# Editing a minibinder against an FeS assembly SUF system protein

The target is an FeS assembly SUF system protein from Alphaproteobacteria.

Target sequence: MAFTRDDIVAALKTVFDPEIPVNIWDMGLVYDIAIDDASVVIKMTFTSPTCPMMEELLEQVRDVVQRVTGDVPVRVDLVWTPAWDLSRMSDAARIELDLTEHGW

Starting binder: SEEERRRIARELYEELLRLKRFVERKLEEHKKRHGGKISDEIRKLWNRILELIEIFKEEKNDPKFNARLNHDYIIVLMKFLVKIMRSQ

A model of the two together, with the target as the first chain:
Amino acid sequence: MAFTRDDIVAALKTVFDPEIPVNIWDMGLVYDIAIDDASVVIKMTFTSPTCPMMEELLEQVRDVVQRVTGDVPVRVDLVWTPAWDLSRMSDAARIELDLTEHGW
Amino acid sequence: SEEERRRIARELYEELLRLKRFVERKLEEHKKRHGGKISDEIRKLWNRILELIEIFKEEKNDPKFNARLNHDYIIVLMKFLVKIMRSQ
Repeated sequence: MAFTRDDIVAALKTVFDPEIPVNIWDMGLVYDIAIDDASVVIKMTFTSPTCPMMEELLEQVRDVVQRVTGDVPVRVDLVWTPAWDLSRMSDAARIELDLTEHGW
Repeated sequence: SEEERRRIARELYEELLRLKRFVERKLEEHKKRHGGKISDEIRKLWNRILELIEIFKEEKNDPKFNARLNHDYIIVLMKFLVKIMRSQ
């Protein structure tokens, strides 16, 4: 066993939303990490279907996770259901963007 | 219901317009502190926000348009813009 789920999460935290300085994990864009003997599958979404950097971001995700898993193949599945919303952001990300009660 | 969905989408749009006016005031204040100039970072982000609000306006009555998702994303971008302006 050369890696853990926590290792994969740490790798995902190095990948950032192209428009906001918040990593994709803390944004709540990663919906699932499925690990079995044969593969790792990352299920994730985007905040906008019109993002021109979408393919590049998916490739970046696959690459950073593949470095963790070594010879175990990694697939990234893009899903649109359930849709992303603000409630999916981590508490750390919400604090970083001042999304708490004290407003604007 | 479809009527409820349209009502919610209109309410979200009106909120975006109120926030847009608030952010515009903050942007003008920022410009005054910086010799009438804004950084490329601020300009690009503001232009993106305006683009998304226009898309929202055009698409909000389409049942395939996810108004909550688009509203929430625009809110996050606006919050980030205000944060950048405070830090510069």

All structures and effects on binding are computed, not measured, and reflect a prediction model's judgment of the interface.

## Val23Ala and Phe80Asn

The first candidate, with alanine in place of Val23 and asparagine in place of Phe80, is predicted to be tolerated. Binder position 23 loses a marginal contact with target Trp104, while position 80 keeps target Pro21 but releases Ile20 and Leu97. Those lost contacts appear dispensable. The starting binder remains the incumbent, the design on which edits are made.

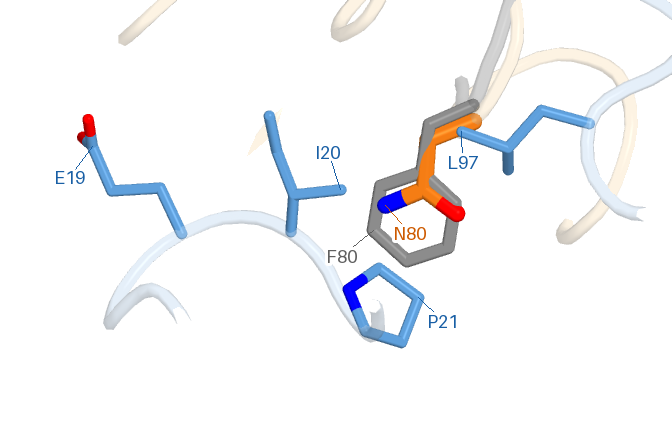
Asparagine in place of Phe80, with the old side chain gray, the new orange, and target Glu19, Ile20, Pro21 and Leu97 blue. Here and below, any dashes link polar atoms that lie close in one sampled model; a bond that most other predictions lack is treated as absent in the text.

## Leu19Arg and Phe80Asp

Arginine in place of Leu19, with aspartate in place of Phe80, is predicted to be severely damaging. The original residues cover target Trp104 and the nonpolar patch around Pro21, respectively; the candidate has no reliable pose. Charge may be costly on these surfaces, but neither edit is isolated.

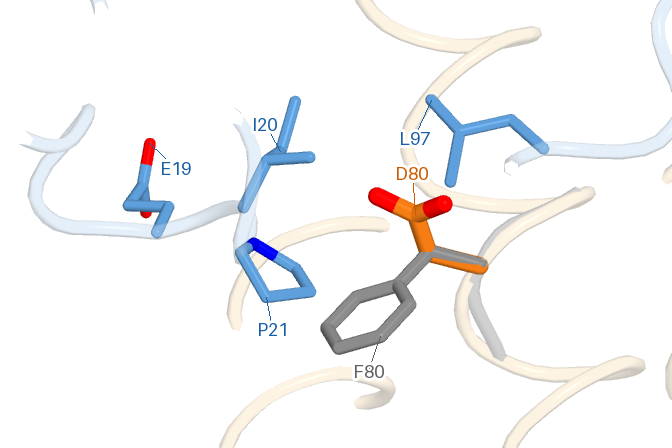
Aspartate in place of Phe80, overlaid on the earlier pose near target Ile20, Pro21 and Leu97.

## Tyr73Gln

Glutamine in place of Tyr73 is predicted to be highly damaging. The tyrosine, on binder helix 3, hydrogen-bonds to target Glu19 and rests against Ile20 and Thr47. With glutamine the binder cannot be placed confidently, suggesting that a flexible polar chain is a poor substitute for the ring.

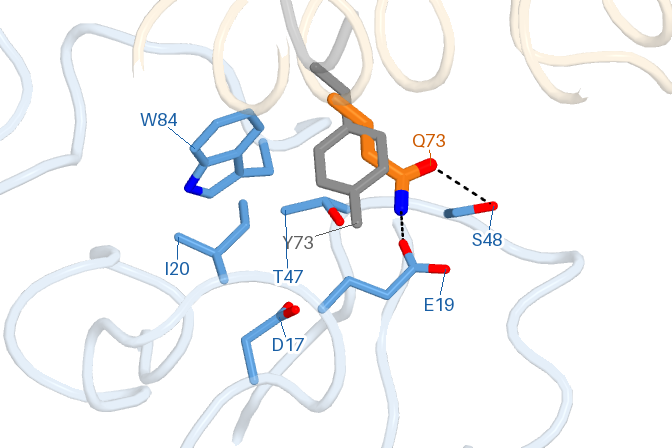
Glutamine in place of Tyr73, near target Glu19, Ile20 and Thr47.

## Leu69Val and Asp72Thr

Together, valine in place of Leu69 and threonine in place of Asp72 are predicted to be very damaging. In the incumbent, Leu69 touches target Thr47 and Asp72 hydrogen-bonds to the backbone of target Leu86. Both replacements are beta-branched and might strain helix 3, but no dependable pose emerges to explain the result.

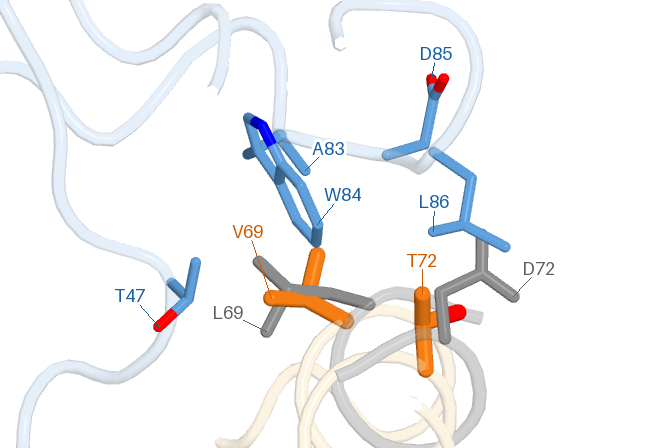
Valine in place of Leu69 and threonine in place of Asp72, near target Thr47, Asp85 and Leu86.

## Leu69Gln

Glutamine in place of Leu69 is predicted to be advantageous. It preserves the packing against target Thr47, adds a hydrogen bond to that residue's backbone and reaches Ala83. The amide probably satisfies a polar group that leucine could only cover. Elsewhere, binder Arg48 gains hydrogen bonds to target Thr50, although binder Phe80 leaves target Ile20. This candidate becomes the incumbent.

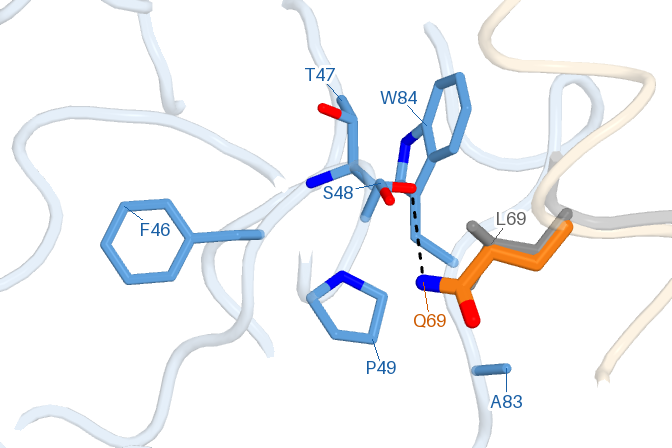
Glutamine in place of Leu69, near target Thr47 and Ala83.

## Asp72Tyr and Met78Ile

Combining tyrosine in place of Asp72 with isoleucine in place of Met78 is predicted to be severely damaging. The edits remove the carboxylate bonded to target Leu86 and the methionine lying against target Trp104. The resulting pose is uncertain, and either loss could matter.

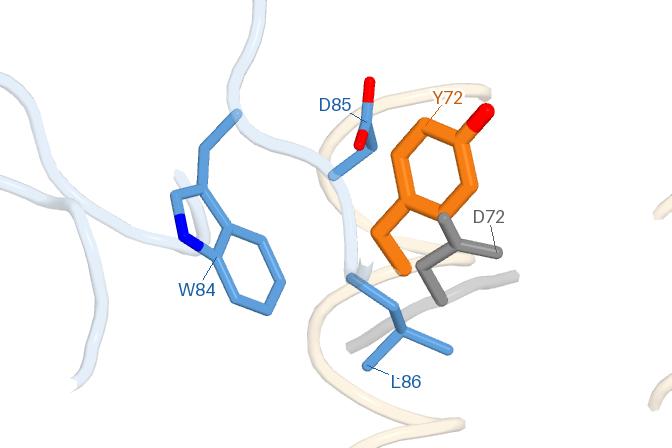
Tyrosine in place of Asp72, near target Trp84, Asp85 and Leu86.

## Asp72Tyr and Met78Tyr

Tyrosine in place of both Asp72 and Met78 is predicted to be highly damaging, again without a trustworthy pose. Suspicion falls on the shared edit at binder position 72, where a bulky ring may not fit, though both candidates also give up methionine.

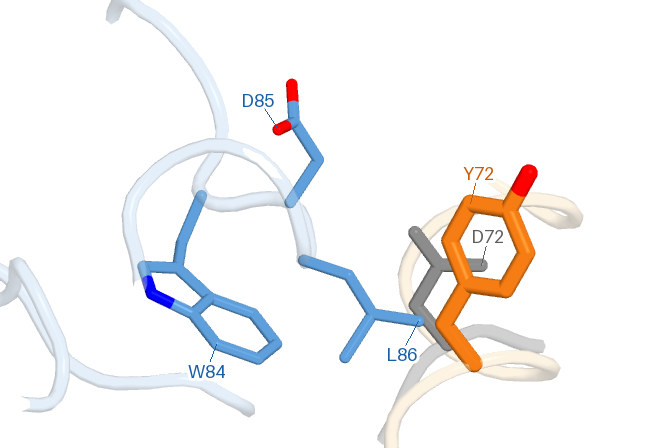
Tyrosine in place of Asp72, beside target Trp84, Asp85 and Leu86.

## Leu19Lys and Tyr73His

Lysine in place of Leu19 and histidine in place of Tyr73 are jointly predicted to be advantageous. Lysine, on helix 1, still lies against target Trp104. Histidine keeps the hydrogen bond to target Glu19 and adds another to Thr47, plausibly because its compact ring can both donate and accept. Some hydrogen bonds near the binder's C-terminus disappear. Neither edit earns separate credit, and both are carried forward.

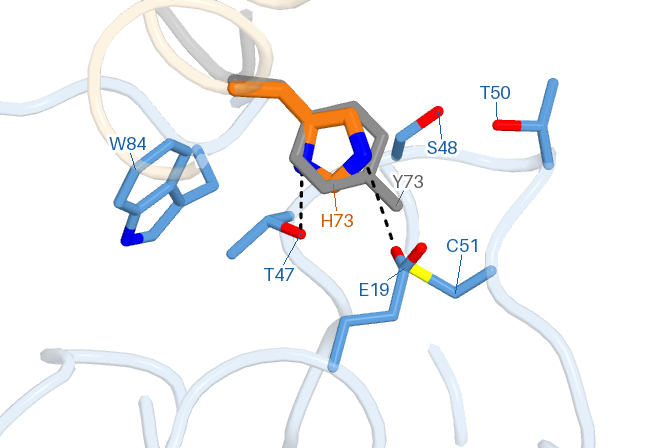
Histidine in place of Tyr73, near target Glu19, Thr47 and Ser48.

## Tyr13Leu and Arg43Glu

Leucine in place of Tyr13, with glutamate in place of Arg43, is predicted to be tolerated. Neither position makes lasting contact with the target before or after, and the incumbent stays.

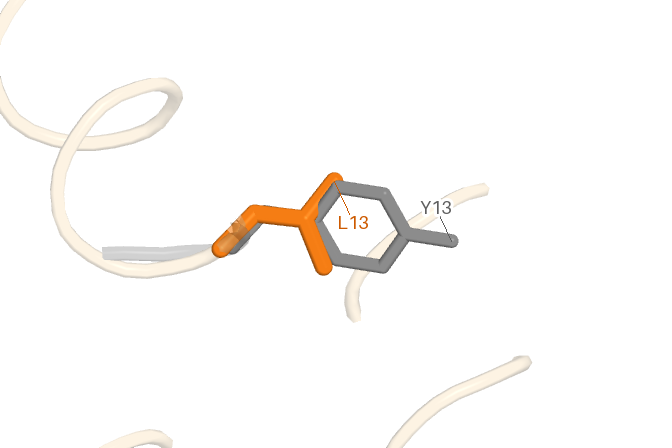
Leucine in place of Tyr13, with no target residue nearby.

## His73Arg

Arginine in place of His73 is predicted to be strongly damaging. It forms a salt bridge with target Glu19 but loses the hydrogen bond to Thr47. Meanwhile, binder Arg48 lets go of target Thr50, and binder Val76 of target Leu86. The longer cation may disturb its neighbors more than the salt bridge repays.

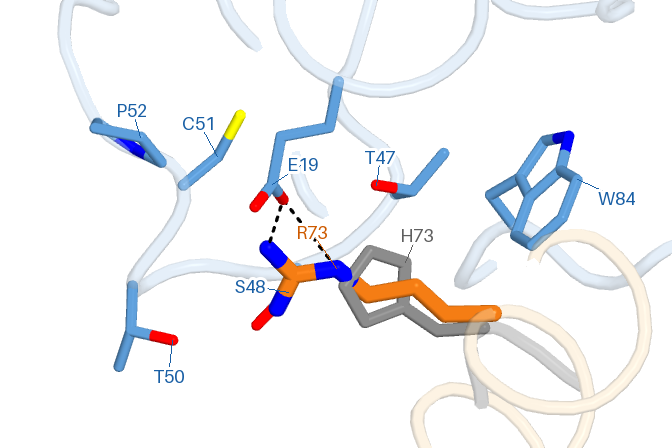
Arginine in place of His73, near target Glu19, Thr47 and Thr50.

## Phe80Tyr and Val82Leu

A candidate with tyrosine in place of Phe80 and leucine in place of Val82 is predicted to be advantageous. Tyrosine keeps the contact with target Pro21, while leucine reaches target Trp104, which valine did not steadily touch. That added nonpolar packing is a plausible cause, though it is not tested alone. Both edits enter the incumbent.

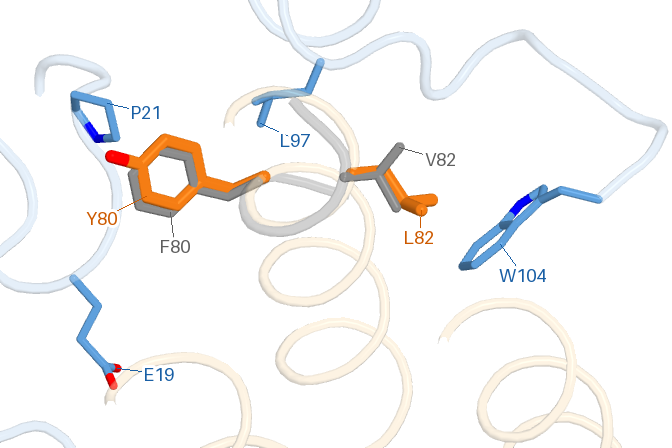
Tyrosine in place of Phe80 and leucine in place of Val82, near target Pro21 and Trp104.

## Phe22Val and Asp72Met

Valine in place of Phe22, alongside methionine in place of Asp72, is predicted to be very damaging. Valine still meets target Trp104. Methionine removes a negative charge beside target Asp85 and preserves packing, but drops the hydrogen bond to the Leu86 backbone. That loss may outweigh any relief from repulsion, though shrinking binder position 22 could contribute.

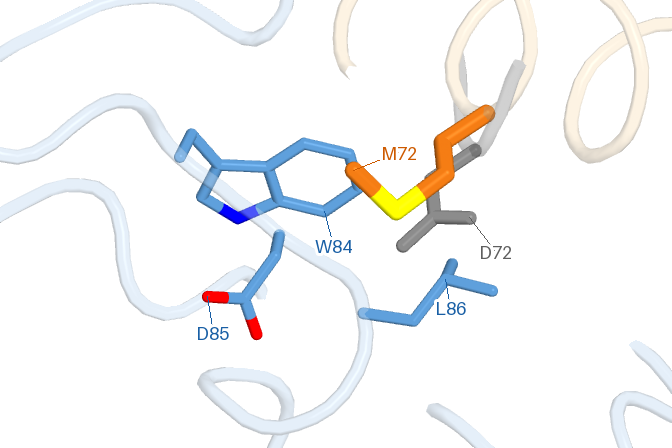
Methionine in place of Asp72, near target Asp85 and Leu86.

## Lys19Met and Arg48Tyr

Methionine in place of Lys19 and tyrosine in place of Arg48 are together predicted to be damaging. Methionine touches target Trp104 without the backbone hydrogen bond that lysine makes in the incumbent, and binder Met78 and Leu82 lose that tryptophan. On helix 2, tyrosine trades the salt bridge to target Glu19 for a hydrogen bond and abandons Thr50. Either site could be responsible.

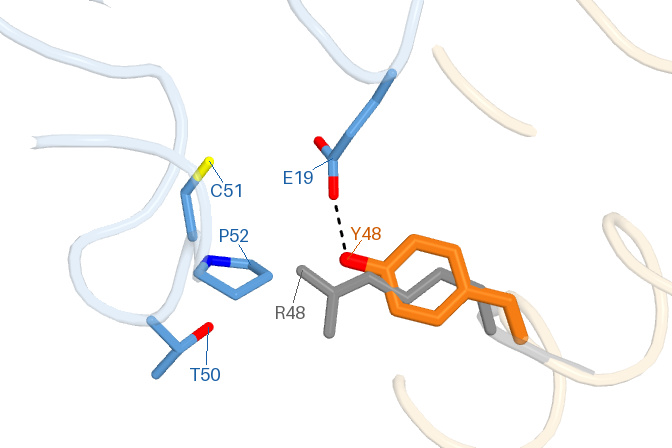
Tyrosine in place of Arg48, near target Glu19 and Thr50.

## Asn66Ser and Arg68Leu

Serine in place of Asn66, with leucine in place of Arg68, is predicted to be neutral. Binder loop position 66 still only grazes target Ala83, while leucine sits more fully against target Asp85. The extra contact brings no clear benefit, and neither edit is kept.

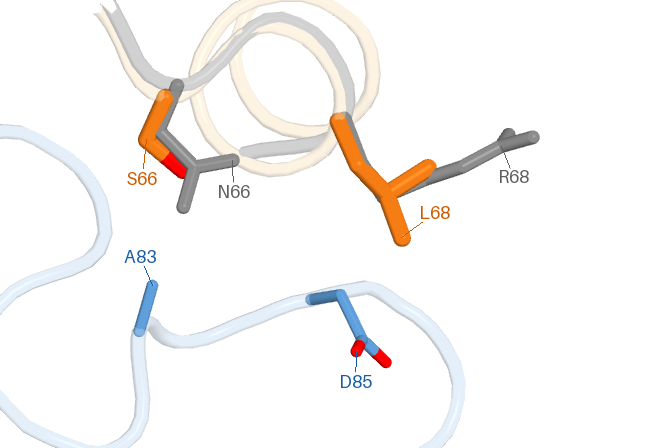
Serine in place of Asn66 and leucine in place of Arg68, near target Ala83 and Asp85.

## His30Phe

Phenylalanine in place of His30 is predicted to be tolerated. This helix 1 position stays off the target with either ring, and the incumbent is unchanged.

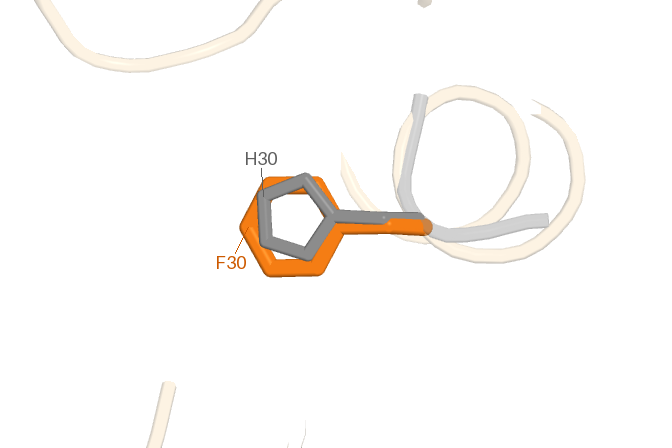
Phenylalanine in place of His30, with no target residue nearby.

## Gln69Lys and Lys83Ala

Pairing lysine in place of Gln69 with alanine in place of Lys83 is predicted to be severely damaging. Binder position 69 keeps target Ala83 but loses its hydrogen bond and packing with Thr47. The new alanine cannot maintain the salt bridge to target Glu96. Helix 3 thus loses polar anchors toward both ends, which probably explains the result.

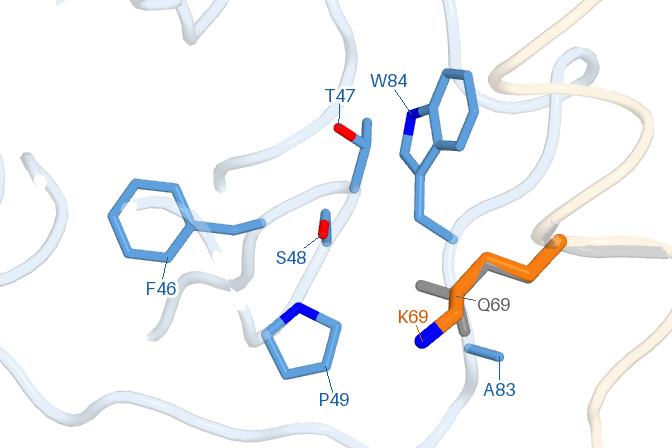
Lysine in place of Gln69, near target Thr47 and Ala83.

## Asp72Leu

Leucine in place of Asp72 is predicted to be highly damaging. It lies against target Trp84, Asp85 and Leu86, but its side chain cannot hydrogen-bond to the Leu86 backbone. This edit isolates position 72 and suggests that aspartate's short, well-placed acceptor matters more than extra packing or removal of a like charge.

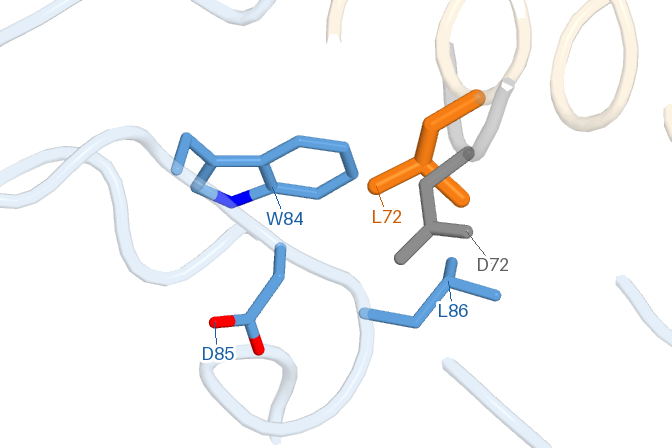
Leucine in place of Asp72, near target Trp84, Asp85 and Leu86.

## Lys64Asn

Asparagine in place of Lys64 is predicted to be tolerated. Neither residue engages the target from this binder loop, and the edit is not retained.

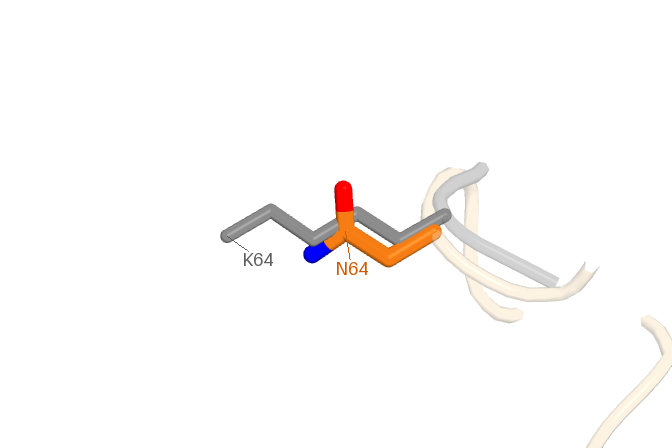
Asparagine in place of Lys64, with no target residue nearby.

## The final design and what the target favors

The best design carries Lys19, Gln69, His73, Tyr80 and Leu82. Together these edits are predicted to be strongly advantageous over the start, with a confidently modelled interface.

Final binder: SEEERRRIARELYEELLRKKRFVERKLEEHKKRHGGKISDEIRKLWNRILELIEIFKEEKNDPKFNARQNHDHIIVLMKYLLKIMRSQ

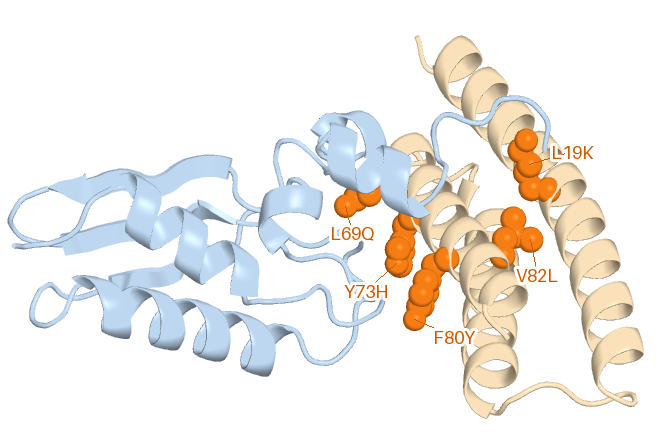
The final complex, with the target pale blue, the binder pale orange and side chains that differ from the start as orange spheres.

The predictions favor precise polar contacts with the target's loops: binder Arg48 linking target Glu19 and Thr50, binder Gln69 bonding to the backbone of target Thr47, and binder Asp72 to that of target Leu86. Binder position 73 does best with a hydrogen-bonding ring facing target Glu19.

They also favor nonpolar packing around target Trp104, supplied by binder Phe22, Ile75, Met78, Leu82 and the long chains of Lys19 and Lys79. Binder Val76 and Leu77, never varied, cover target Ile20. Binder Tyr80 meets target Pro21, and binder Lys83 pairs with target Glu96.

The predictions argue against replacing binder Asp72 merely because target Asp85 is close, and against glutamine or arginine at binder position 73. On the less certain evidence of paired edits, they also disfavor aspartate at position 80 and giving up Arg48 or Lys83. Edits away from the interface make little predicted difference.